# Side-chain changes in a minibinder against a BclA C-terminal domain

A methionine lies on one of the target's strands, where a strand and a helix of the binder both meet its flexible, nonpolar side chain. The target is a BclA C-terminal domain-containing protein from the Terrabacteria group, and the binder is a 94-residue minibinder.

Target sequence: MPPDNAATVAPGTDVDFPQDGPTSGAAIVRTGPSTFNLSAIGTYQVLFQVSVSEAGQLVLTLDSGAGAVEQSYTVVGRATGTSQIVGMALVQTTVINSILTVRNPASESTALTITPLAGGTEPVSAHLVIMQIA

Starting binder sequence: SNISMYMAGTPGKKAKKNYFNMFLDGMGLASEMVKNSKLSKKAKRELLERAFDAMFEMAELVAEYYPEEPFDDDAFFAEMRRRREKGLDEIDAQ

Computed backbone of the complex, before any changes:
């Protein structure tokens, strides 16, 4: 089992993406285990793949200065346990320095357990890809 | 490249393969979202082209970042080109 992110993501809390991969440019900067600053006002394409043990949902949040707000149109999920939740959304920011996260929606009742086991024999836990496209 | 991008997570031993699979899935998802949006046809096409261009640049960055991980890069990029063409053709046909 590879080094993992946070083991459990409670409703209303964010998925951790602890290891950095490739990066380019300066508009997108990690600010914490689960948080990424989007410095320029623009359109960002966000892809995520998160392997979990439970049936559940994930949503993107955007904090434009007054606290994180779930972007409800971005909700995706799987009805089966031990599966990958894969999502893509385009997010438009309205202020500089908005904070982006991937969240277990606050309205959910079940915590999500991050697991490498939900995609076959190769360990796959969590991935986040953010791109500024406009 | 003028495109800002950031990749993060717990990629495991086959990070290149995992990111490449995400990009292929992402192209399909982006195509459907843009196609079903309320944008004009012209705006749909421009937005989807930008999204695809960013994904190509990310895929090239991933290939350079994980040079020791074996993968059939030629087949992967050929599939990306196929999905780009399909997505843009679907917008043009609306």

That methionine is target M131. The binder's strand, M5 to G9, forms backbone hydrogen bonds with target Q19 to S24 on one side and L128 and I130 on the other. Its first helix runs across target H127, V129, L47 and M88, while its second passes from target L90 over M131 to P22.

The structures, and the direction of every shift in binding, come from computation and have not been checked by experiment. Each round makes a change in the working design, the best binder so far, and is judged against it.

## Round 1: M33E

M33E puts a charge in the first helix, and the design ranks about the same. Methionine lies against target M88, A89 and L90. Glutamate keeps these neighbours and adds a hydrogen bond to the L90 backbone, which may only offset the cost of placing a carboxylate on a nonpolar patch. The binder keeps M33.

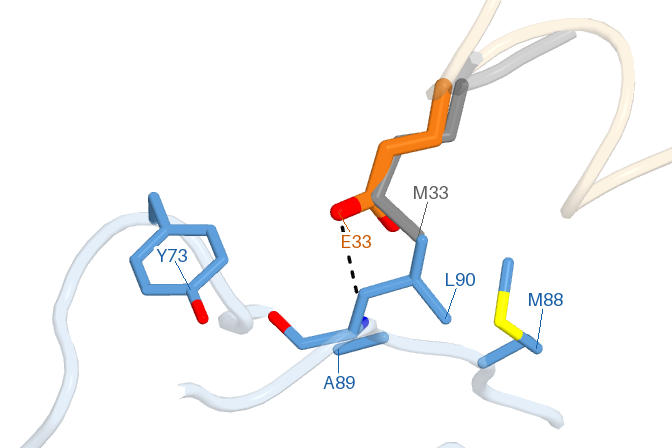
Binder M33E beside target M88, A89 and L90, with the old side chain gray, the new one orange and target residues blue. These views use one predicted model apiece and draw its polar contacts as dashes; some don't hold up in repeat predictions, and the text doesn't count them.

## Round 2: P11I

In the loop after the binder's strand, P11I brings neither a predicted gain nor a loss. Both residues touch target Q19, but isoleucine, which has the amide hydrogen that proline lacks, also forms a backbone hydrogen bond to it. Binder T10 picks up target S125. A looser loop may cancel these additions, and P11 stays.

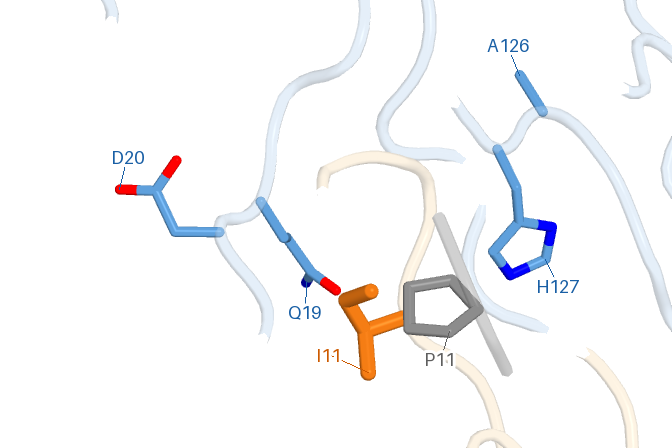
Binder P11I with target Q19, D20, A126 and H127.

## Round 3: V34W

With V34W in the first helix, the design is expected to be a weaker binder. Valine has no lasting contact with the target. Tryptophan reaches target L90, but binder L47 loses its hold on that residue, and binder L29 leaves target G87. The large ring seems to displace existing packing, and the change is dropped.

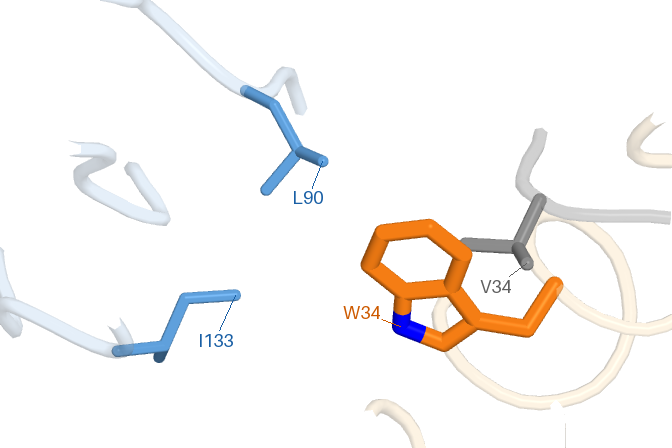
Binder V34W near target L90 and I133.

## Round 4: Y65N

Y65N, at the end of the second helix, leaves the ranking essentially unchanged. Tyrosine covers target G21 and P22. Asparagine touches only P22, while binder M7 takes up G21. The aromatic ring therefore appears dispensable, though the working design retains it.

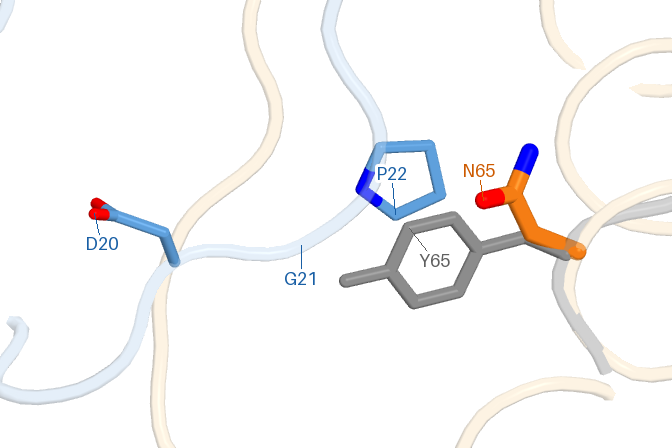
Binder Y65N with target D20, G21 and P22.

## Round 5: Y65D

At the same position, Y65D gives a predicted loss. Aspartate, like asparagine, keeps target P22 and gives up G21. Since the two side chains are nearly the same size, charge is the likelier cause: the new carboxylate may be repelled by nearby target D20. Tyrosine remains.

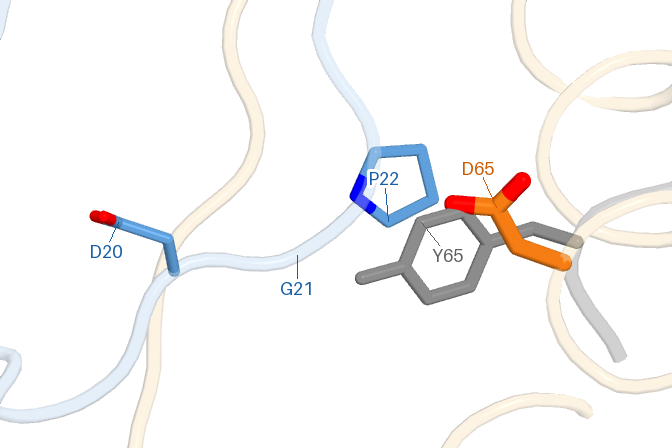
Binder Y65D with target D20, G21 and P22.

## Round 6: V34I

V34I adds a single carbon to a first-helix side chain and ranks level with the working design. Unlike valine, isoleucine reaches target L90. Binder L29 again loses target G87, but this time binder L47 stays on L90, suggesting that tryptophan's penalty comes from crowding that leucine. V34 is kept.

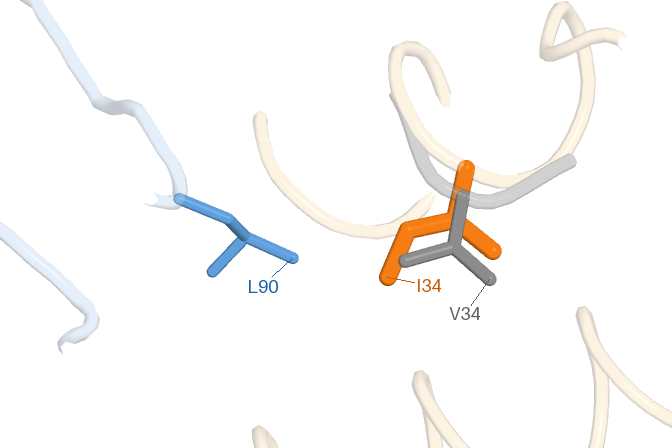
Binder V34I next to target L90.

## Round 7: A54L

A54L, midway along the second helix, is expected to hurt badly. Alanine rests on target M131. Leucine touches both M131 and I133, and binder M22 and L29 gain target L128 and V86, respectively. The added contacts do not explain the loss, but a larger side chain may keep the helix from seating properly. Alanine stays.

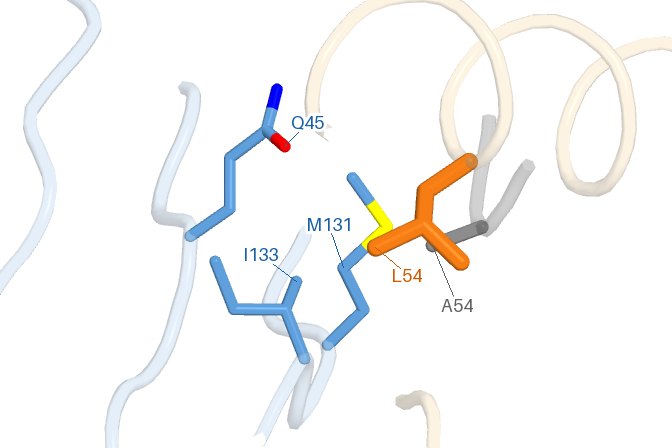
Binder A54L among target Q45, M131 and I133.

## Round 8: A54F

A54F places an aromatic ring at the same spot and ranks far worse than the working design. The variant cannot be positioned reliably on the target, so it has no contacts to interpret. Together with the leucine result, this suggests that there is little room where alanine meets target M131. The change is discarded.

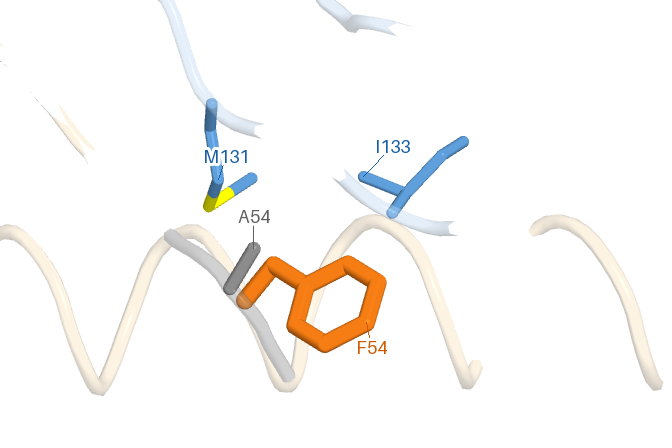
Binder A54F with target M131 and I133.

## Round 9: L61A

Shortening a second-helix side chain with L61A makes no appreciable predicted difference. Leucine lies on target P22 and T23, whereas alanine only grazes P22. Binder M5 takes over T23, binder Y66 slips off P22, and binder S4 loses its hydrogen bond to the target A26 backbone. Leucine's bulk seems to contribute little overall, but alanine is not adopted.

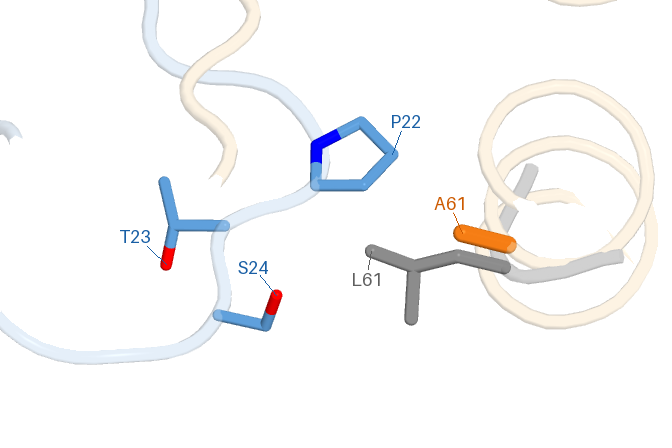
Binder L61A beside target P22, T23 and S24.

## Round 10: M58I

M58I, one helical turn beyond binder A54, is neither superior nor inferior by the score. Isoleucine meets target V129 and M131 just as methionine does. One nonpolar side chain apparently substitutes for another of similar volume, and the working design is unchanged.

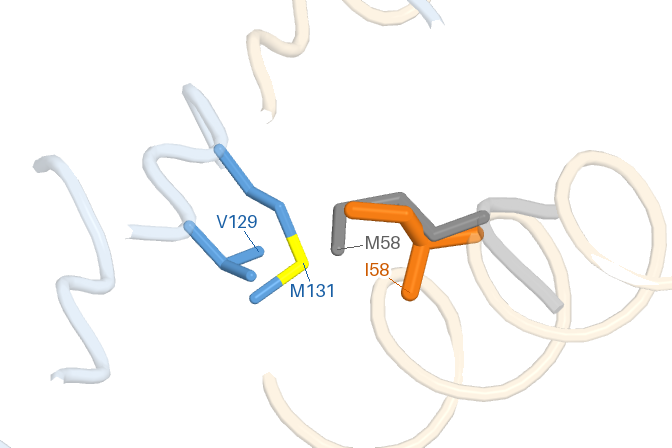
Binder M58I against target V129 and M131.

## Round 11: M22L

In the first helix, M22L yields a predicted gain. Methionine spreads over target L47, F48, Q49, H127 and V129, while leucine settles on target L47 alone. The contacts do not account for the improvement. Leucine favors helices and has less flexibility to lose on binding, either of which could contribute. L22 enters the working design.

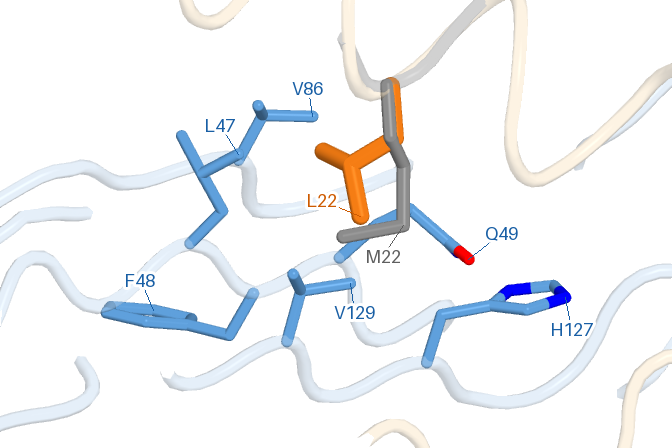
Binder M22L with target L47, F48, Q49, H127 and V129.

## Round 12: L47I

L47I, in the binder's second helix, ranks much like the working design. Leucine sits against target L90, and isoleucine, which branches closer to the backbone, only brushes it. Loosening this contact is apparently tolerated, so the V34W penalty may involve more than its loss. The binder keeps leucine.

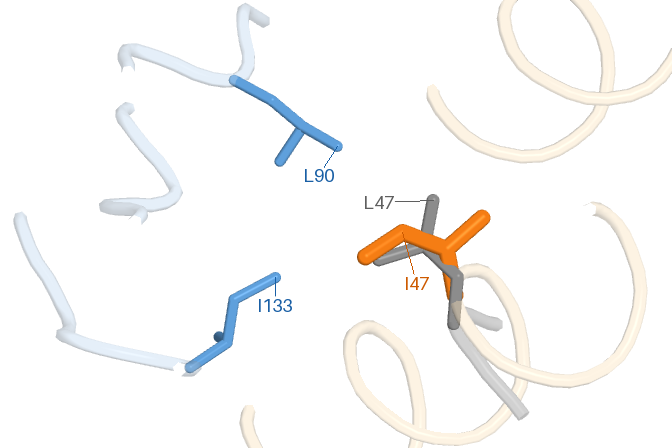
Binder L47I near target L90 and I133.

## Round 13: L61P

L61P puts proline into the second helix, and the result is superior by the score. Leucine's packing on target P22 and T23 shrinks to a light touch on P22, with the same shifts at binder S4, M5 and Y66 that alanine produces. In addition, binder L22 gains target F48 and binder M55 gains target Q45.

Because L61A is neutral, smaller size alone is an unlikely explanation. Proline often bends a helix and may improve how this one sits, although the alanine comparison predates M22L. P61 is carried forward with L22.

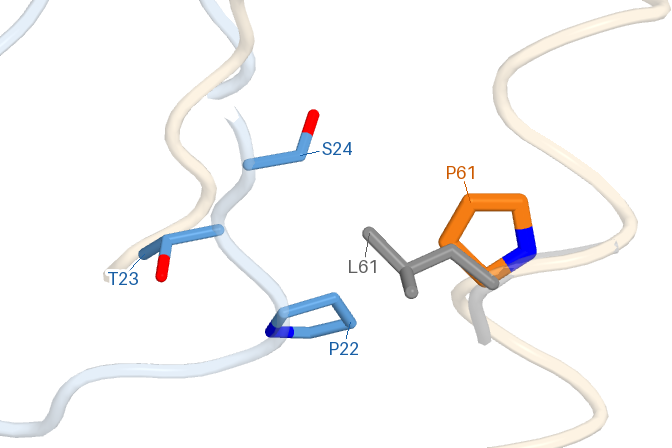
Binder L61P beside target P22, T23 and S24.

## Round 14: Y66W

The ranking holds steady with Y66W, in the loop after the second helix. Tyrosine now only skims target G21 and P22, and tryptophan lies more fully on both. Binder P61 closes on P22, and binder M55 trades target Q45 for L47. However, binder I3 leaves target M131 and binder Y65 loses a hydrogen bond to the target D20 backbone. These shifts may cancel, and Y66 stays.

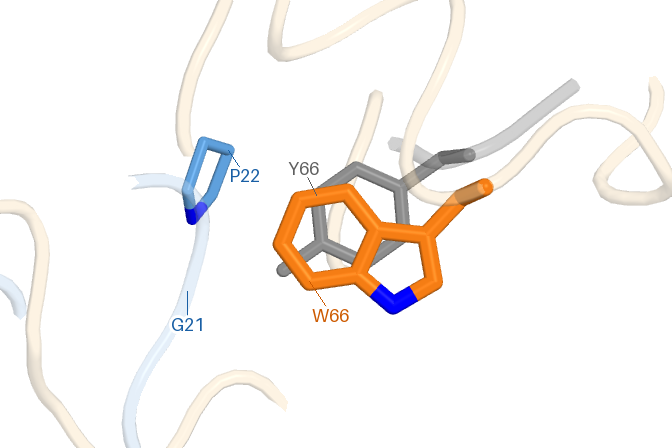
Binder Y66W with target G21 and P22.

## Round 15: G12S

G12S, in the loop leading to the first helix, is predicted to be neutral. Glycine makes faint contact with target M1 and P2, while serine hydrogen-bonds to the target P123 backbone. Binder T10 moves its packing from target P18 to A126, and binder Y65 loses its bond to target D20. An exposed hydrogen bond competes with water and may be worth little here. Glycine is retained.

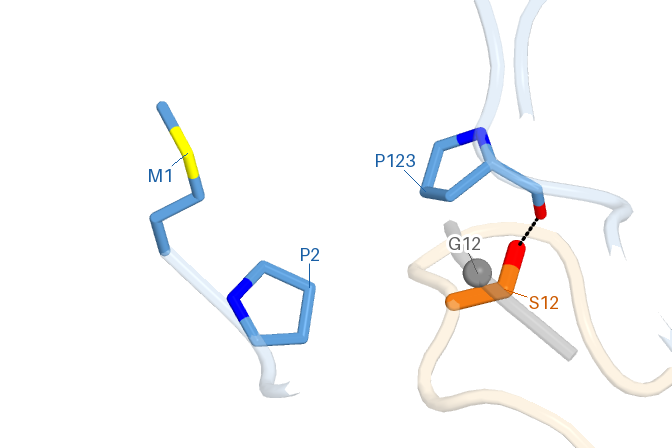
Binder G12S with target M1, P2 and P123.

## Round 16: Y19L

A large predicted loss follows from Y19L in the first helix. Tyrosine spans target H127 and V129, but leucine reaches only H127. Binder M55 gains target L47 and M131 without making up the difference. The long, flat ring probably covers this strand in a way that leucine cannot, so Y19 remains.

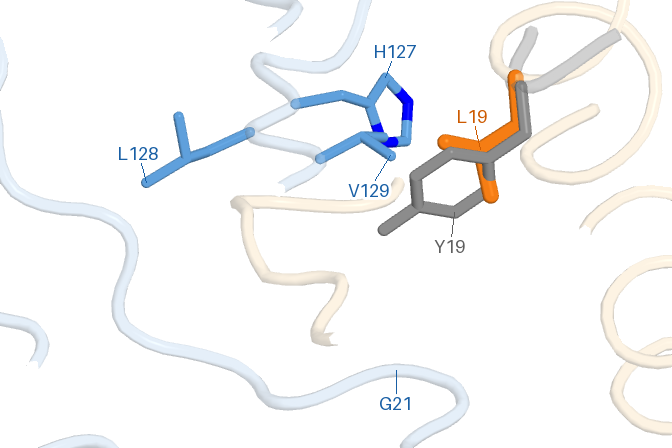
Binder Y19L with target H127, L128 and V129.

## Round 17: K13R

K13R preserves the charge in the loop before the first helix and ranks about equally. Lysine scarcely reaches target M1, and arginine finds no stable partner. Binder T10 exchanges target P18 for A126, while binder K14 and M55 lose target E122 and Q45, respectively. The position looks peripheral, and lysine stays.

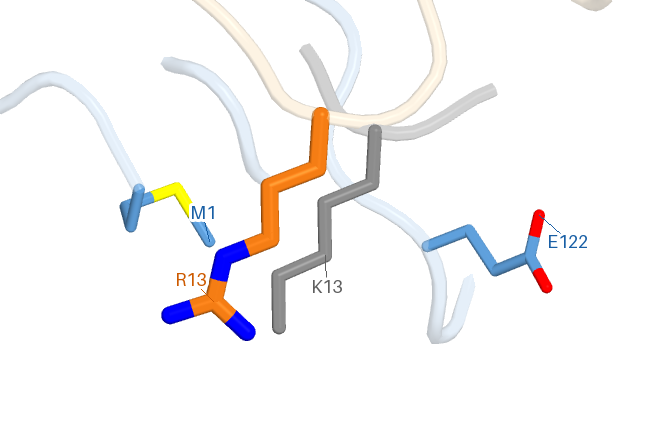
Binder K13R with target M1 and E122.

## Round 18: I3Q

Near the binder's N terminus, I3Q is expected neither to help nor to hurt. Both residues touch target M131 and bond to target S24 through their backbone, which may explain why the side chain matters so little. Binder S4 regains its bond to target A26, and binder M55 loses target Q45. The change is not kept.

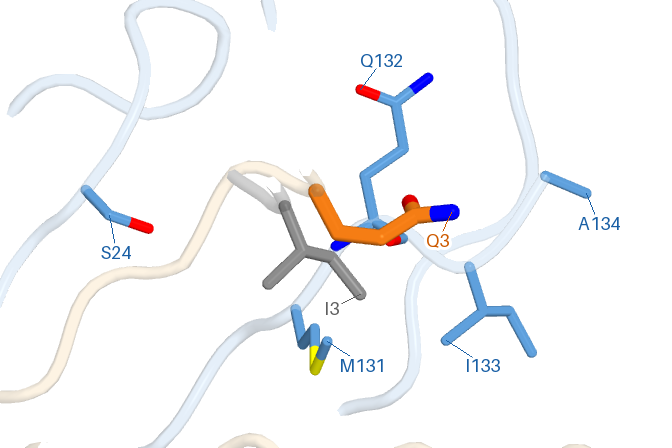
Binder I3Q near target S24, M131 and Q132.

## Round 19: M58A

With M58A in the second helix, the design is expected to be a stronger binder. Methionine touches target V129 and M131, and alanine keeps only M131. Meanwhile binder M55 gains target M131 and binder D25 reaches target V86. Since the bulkier isoleucine is neutral in an earlier working design, removing volume may be what lets the helices settle. A58 is carried forward.

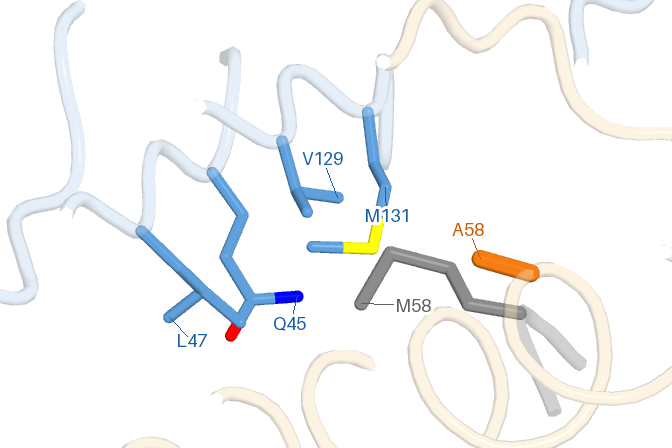
Binder M58A with target Q45, L47, V129 and M131.

## The design with M22L/M58A/L61P

The best design of the series carries M22L/M58A/L61P and ranks far better than the start. Its interface is predicted with confidence.

Final binder sequence: SNISMYMAGTPGKKAKKNYFNLFLDGMGLASEMVKNSKLSKKAKRELLERAFDAMFEAAEPVAEYYPEEPFDDDAFFAEMRRRREKGLDEIDAQ

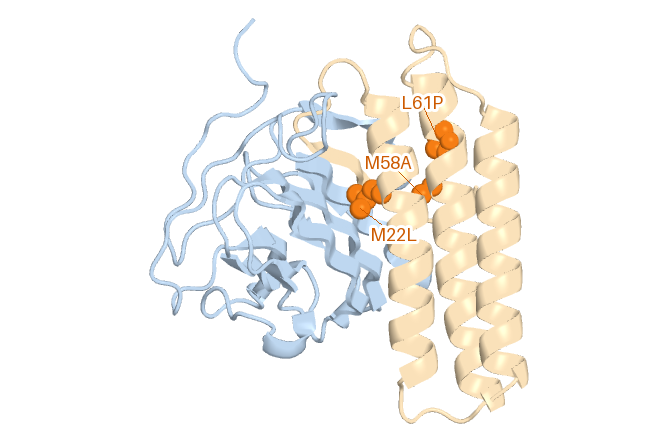
The whole final complex, with the target pale blue, the binder pale orange and the M22L/M58A/L61P side chains as orange spheres.

## What this target wants from a binder

The predictions favor a strand paired with the target backbone on both sides, backed by helices that cover a largely nonpolar surface. Binder M5 to G9 supply the pairing, with Y6 lying against target I28, R30 and F36 and hydrogen-bonding to D20. This strand is never varied, so its importance is inferred from the structures alone.

On the binder's first helix, the predictions favor tyrosine at position 19, across target H127 and V129, and leucine over methionine at 22, against target L47. On the second, they favor alanines at 54 and 58, both facing target M131, and proline at 61 beside target P22. Binder loop positions 3, 11, 12, 13 and 66 accept the changes tried without benefit.

They disfavor bulk at binder position 54 and leucine in place of the ring at 19 most strongly, followed by tryptophan at 34 and a negative charge at 65, near target D20. Across the series, predicted binding seems to depend more on side chains that fit the available space than on side chains that touch more of the target.